# Interface edits in a nanobody against a Bacteroides DUF4136 domain-containing protein

Target, a DUF4136 domain-containing protein from Bacteroides: MKKNIFTLLFTICCLMSYAQENATAYVYHPLSEFGTDTLRFLKTNFERKSDYFKGKPLGEVLKYYRRDLPVNVFFTNGTSPYIDPDGKSYIKSLTVAHYDPIYYHYALKSKGTPVIEFEVYISQLPRIDDYLFWRDMPDCETDDEEAEYARELIVDHIKVFYLRE

Starting nanobody: QVQLQESGGGSVQAGGSLKLSCAASGRTISRYYLGWFRQAPGQDREFVATISREGVTDYADSVKGRFTISRDNAKNTGYLQMNSLKPEDTAVYYCAARRSYPSRDDFYWHYWGQGTQVTVSS

All structures and outcomes described here were computed, and none was measured.

## R27M and S100L

With R to M at position 27 and S to L at position 100, the predicted interface was far worse than that of the starting design, the initial incumbent. Binder R27 had formed a salt bridge with target D139, and binder S100 a hydrogen bond with target T76. Neither nonpolar replacement could supply such bonds, a plausible cause, although no reliable pose emerged.

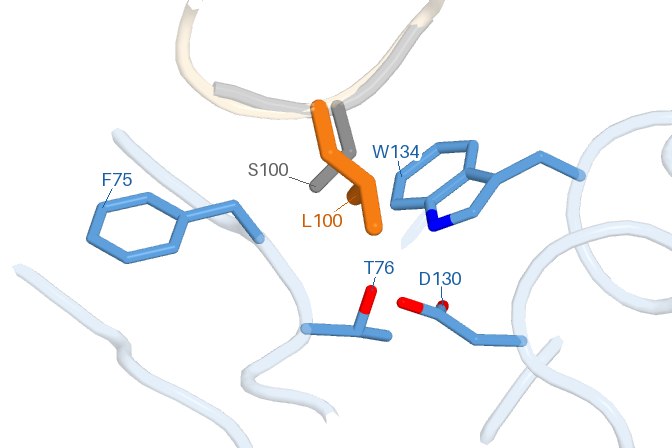
S (gray) to L (orange) at position 100, overlaid on the incumbent's pose, with target F75, T76, D130 and W134 in blue. Here and below, any dashes link polar atoms that lie close in one sampled model; the text follows the consensus of the predictions, so the two can differ.

## Y33M and S100R

For Y to M at position 33 and S to R at position 100, predicted binding decreased. Binder Y33 had only grazed target H105, whereas binder S100 had sat against target T76 and W134. Arginine may have been too long for that site, but its placement was uncertain.

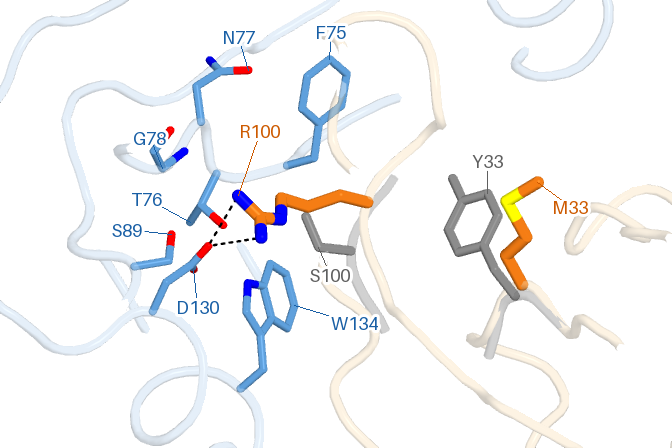
S to R at position 100 and Y to M at position 33, with target T76, D130 and W134.

## D58N and Y111S

The edits D to N at position 58 and Y to S at position 111 gave a worse predicted binder, without a dependable pose. Binder D58 had rested against target K109, and binder Y111 had brushed target R135. Removing a negative charge beside the lysine may have contributed.

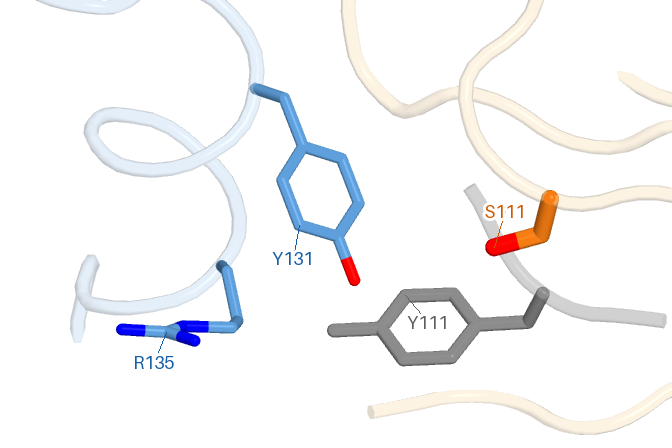
Y to S at position 111, with target Y131 and R135.

## R31D and E54F

Carrying R to D at position 31 and E to F at position 54, the candidate was predicted to bind far worse than the incumbent. Binder R31 had formed salt bridges with target D143 and E146, while binder E54 had touched target P101 and I102. The new contacts were unresolved, but aspartate would probably have repelled the acidic pair.

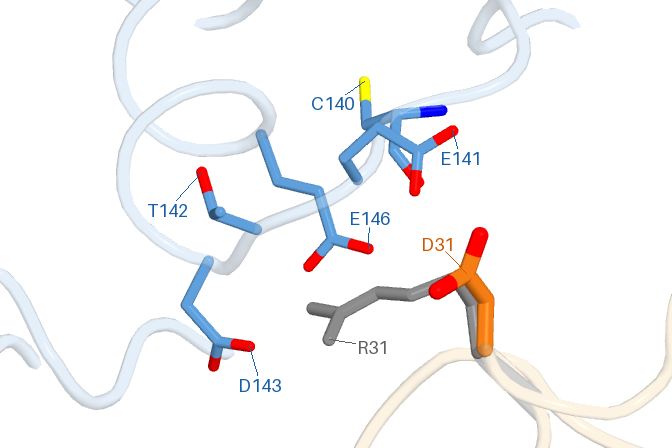
R to D at position 31, overlaid on the incumbent's pose, with target D143 and E146.

## R31F and D58N

The modelled interface with R to F at position 31 and D to N at position 58 was far poorer than the incumbent's. No clear pose was found. Both edits removed a complementary charge, one facing target D143 and E146 and the other target K109, which may explain the loss.

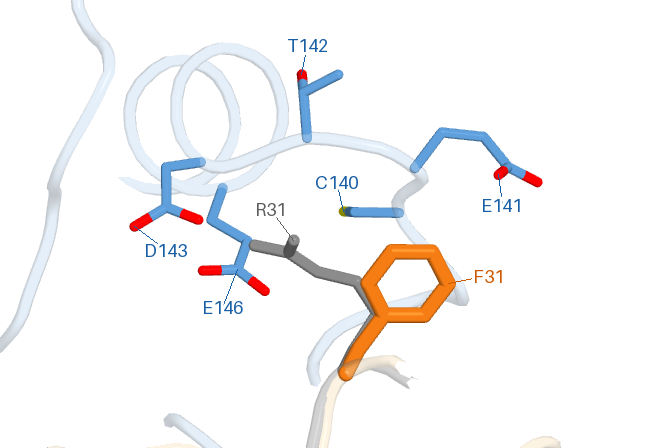
R to F at position 31, superposed on the incumbent, with target T142, D143 and E146.

## Y33M and Y101L

Predicted binding fell with Y to M at position 33 and Y to L at position 101. Binder M33 made no consistent contact, and binder R99 lost its packing against target M137. Binder L101 still reached target F75, H105 and L108, but perhaps filled that site less well than an aromatic ring.

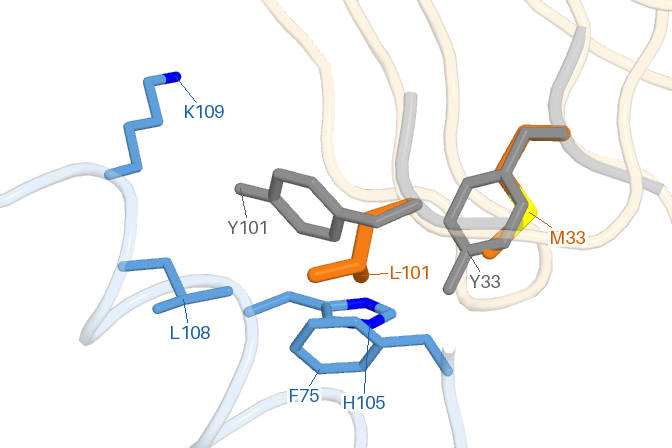
Y to L at position 101 and Y to M at position 33, with target F75, H105 and L108.

## R31K and F107N

Combining R to K at position 31 with F to N at position 107 produced a much worse predicted binder, with no trustworthy pose. Binder F107 had lain against target P81 and Y82. Lysine kept the charge at position 31 but lacked arginine's broad guanidinium group, which may have been needed to engage target D143 and E146 together.

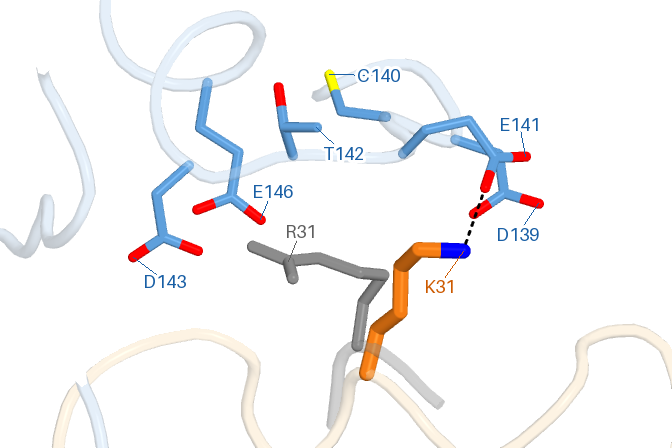
R to K at position 31, with target E141, D143 and E146.

## R99Q and F107Y

Carrying R to Q at position 99 and F to Y at position 107, the candidate was expected to bind about as well as the incumbent, which was retained. Binder Q99 kept contact with target W134 but lost target M137 and the salt bridge to target E146. Binder Y107 stayed on target P81 and exchanged target Y82 for target S89, hydrogen-bonding to its backbone. Gains and losses may have cancelled.

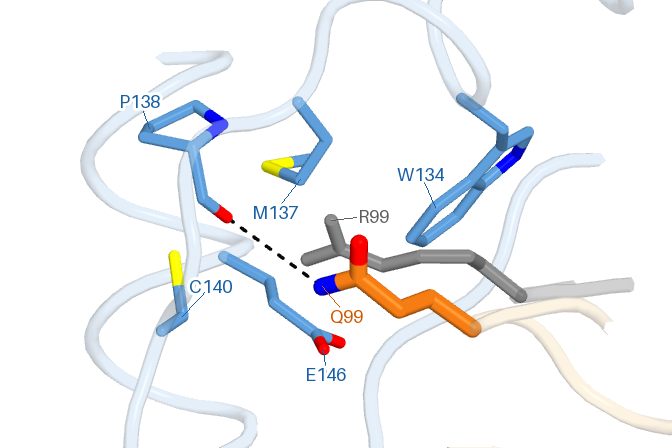
R to Q at position 99, with target W134, M137 and E146.

## R31F and R99W

With R to F at position 31 and R to W at position 99, the computed interface was far worse than the incumbent's. Both binder arginines had paired with target E146. Bulky neutral rings presumably suited this acidic patch poorly, although they could not be placed reliably.

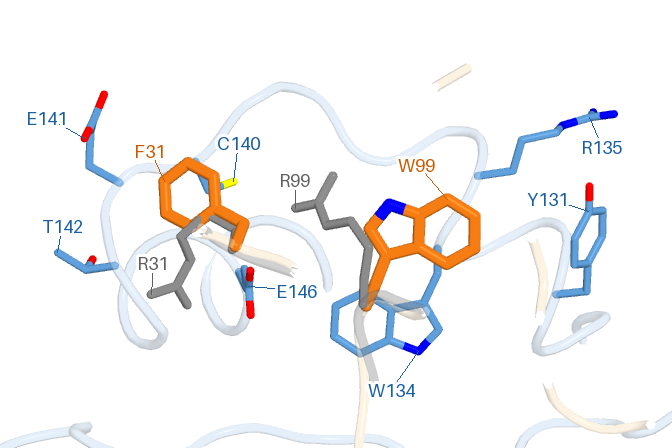
R to F at position 31 and R to W at position 99, overlaid on the incumbent's pose, with target W134 and E146.

## V56Y and R99F

A large decrease in binding was predicted for V to Y at position 56 and R to F at position 99. Binder V56 had touched target H105, and binder R99 target W134, M137 and E146; the new arrangement was uncertain. Because the glutamine candidate had tolerated losing the charge at position 99, poor fit of either ring seemed a likelier cause than charge alone.

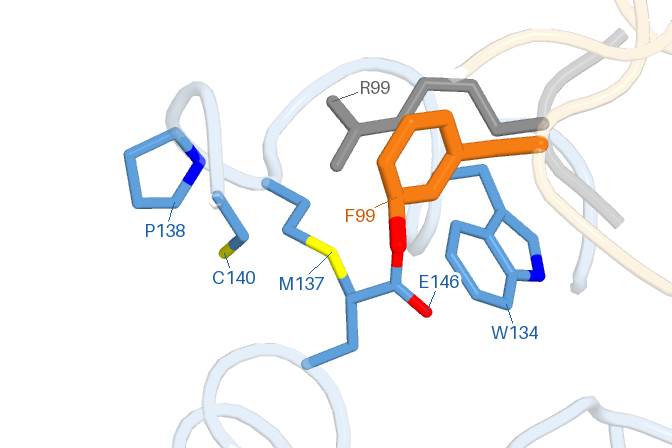
R to F at position 99, with target W134, M137 and E146.

## R31F and F107E

The edits R to F at position 31 and F to E at position 107 yielded a far weaker predicted binder that lacked a settled pose. They removed the charge facing target D143 and E146 and the ring against target P81 and Y82. The result again implicated binder R31 without isolating it.

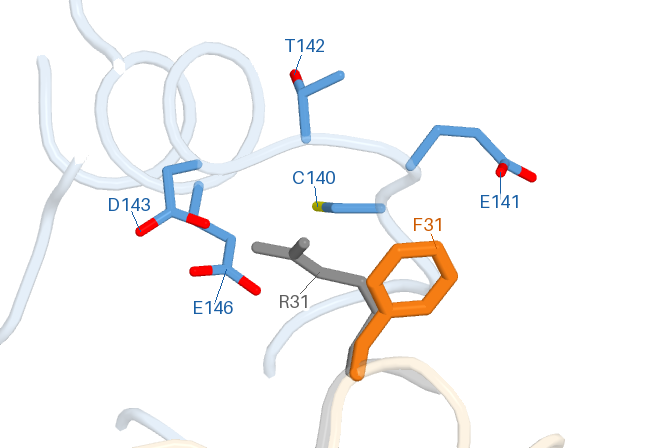
R to F at position 31, superposed on the incumbent, with target C140, D143 and E146.

## R53K and V56T

Carrying R to K at position 53 and V to T at position 56, the candidate was predicted to bind better and became the incumbent. Binder K53 kept the salt bridge to target D143 but not that to target E146. Binder T56, similar in size to valine but more polar, remained against target H105. Elsewhere, binder R98 gained a salt bridge with target D130, while binder E54 came close to the like-charged target D143. A small shift in pose may have been favorable overall, but neither edit could be credited alone.

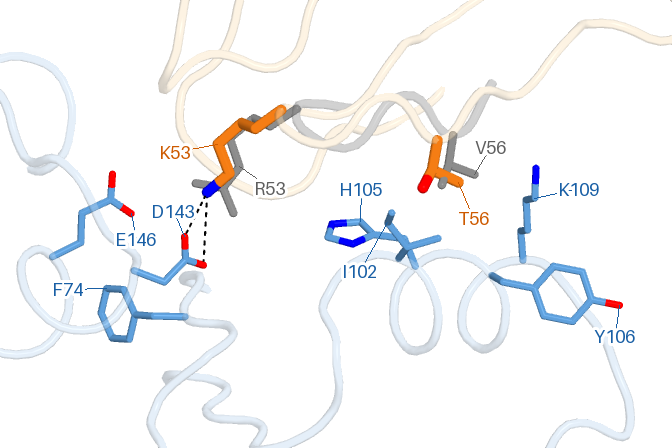
V to T at position 56 and R to K at position 53, with target H105, D143 and E146.

## R31K and K53R

The predicted interface for R to K at position 31 and K to R at position 53 was far worse than the new incumbent's. No dependable pose remained. Besides its salt bridges, binder R31 had hydrogen-bonded to the backbone of target E141. Since the second edit merely restored the starting residue facing target D143, the result again suggested that lysine could not replace binder R31.

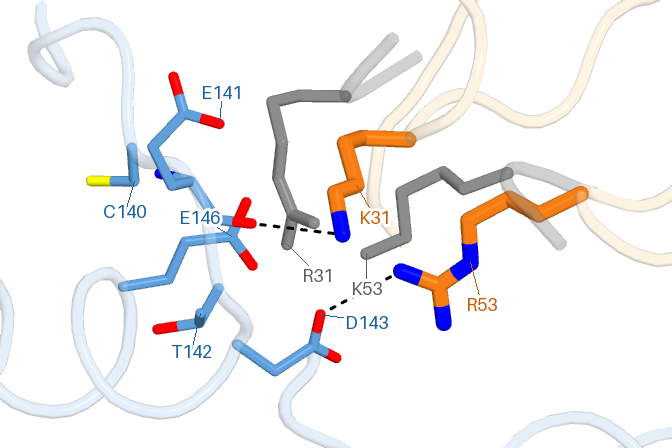
R to K at position 31 and K to R at position 53, with target E141, D143 and E146.

## R27W and T57K

For R to W at position 27 and T to K at position 57, predicted binding dropped sharply, and the pose was unresolved. Tryptophan could not reproduce the salt bridge to target D139. Binder T57 had hydrogen-bonded to target K109 through its own backbone, so lysine need not have broken that bond but may have introduced repulsion.

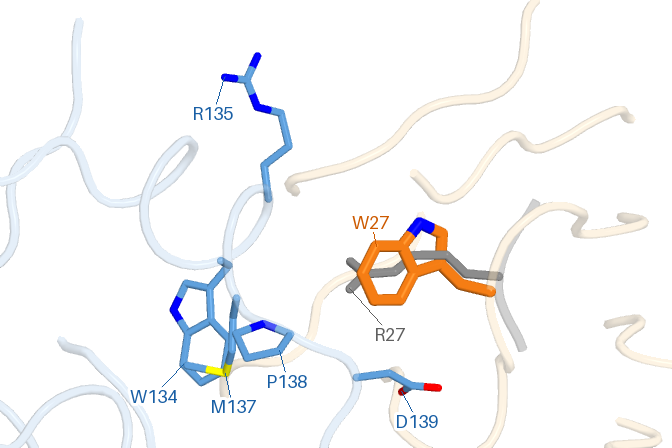
R to W at position 27, with target M137, P138 and D139.

## R27K and F107Q

Together, R to K at position 27 and F to Q at position 107 gave a better predicted binder, and both were carried forward. Binder K27 kept the salt bridge to target D139 while losing the hydrogen bond to the backbone of target M137, suggesting that charge mattered more there. At binder position 107, contact moved from target P81 to target Y82. Binder Y111 also gained packing against target Y131, which may have helped.

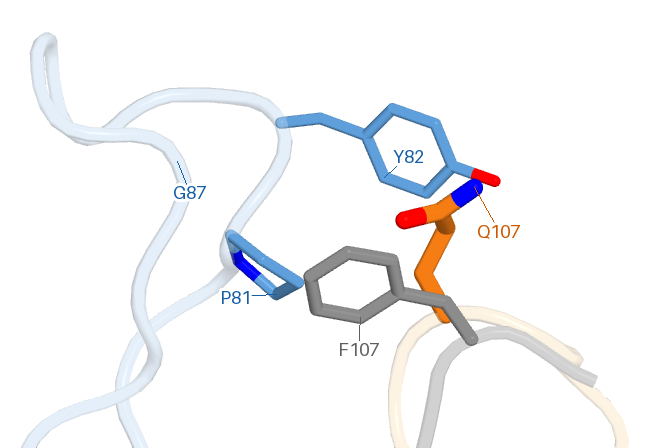
F to Q at position 107, with target P81, Y82 and G87.

## Y101S and D105N

Carrying Y to S at position 101 and D to N at position 105, the candidate was predicted to bind far worse than the incumbent. Binder S101 retained target F75 but lost target H105 and L108, and binder R99 lost its contacts with target M137 and P138. Binder position 105 only skimmed target Y82 before and after, so removal of the ring was the likelier cause.

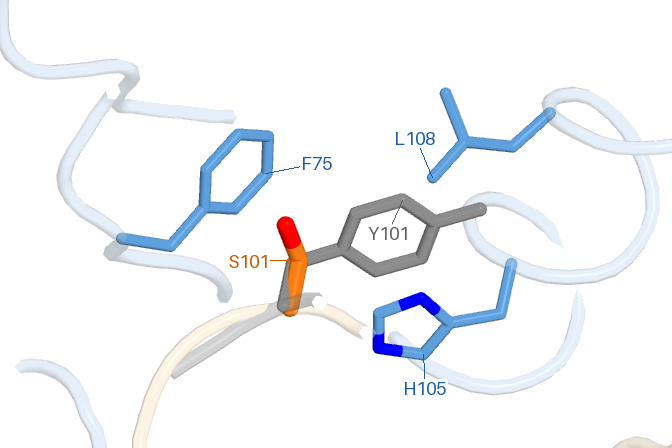
Y to S at position 101, with target F75, H105 and L108.

## Final design and predicted preferences

The best design combined R to K at positions 27 and 53, V to T at position 56 and F to Q at position 107. It was predicted to bind far better than the start, with moderate confidence in the modelled interface.

Final sequence: QVQLQESGGGSVQAGGSLKLSCAASGKTISRYYLGWFRQAPGQDREFVATISKEGTTDYADSVKGRFTISRDNAKNTGYLQMNSLKPEDTAVYYCAARRSYPSRDDQYWHYWGQGTQVTVSS

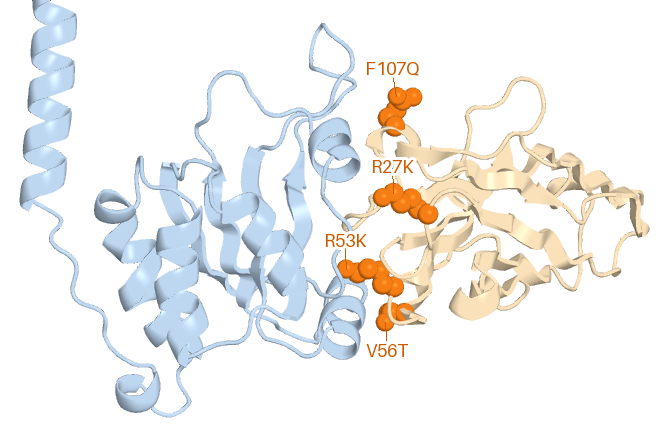
The final complex, with the target pale blue, the binder pale orange and side chains differing from the start as orange spheres.

The predictions favored positive binder side chains facing the target's acidic residues: arginine at position 31 for D143 and E146, lysine at 27 for D139, lysine at 53 for D143, and arginine at 98 for D130. They also favored tyrosine at binder position 101 against target F75, H105 and L108, and small polar residues at binder positions 100 and 56, beside target T76 and H105 respectively. Binder positions 99 and 107 appeared more permissive, each accepting glutamine in one combination.

The predictions disfavored replacing binder R31, even with lysine, shrinking binder Y101, neutralizing position 27 or 58, enlarging position 100, and placing rings at 56 or 99. Because every candidate carried paired edits, these preferences for single positions remained inferences.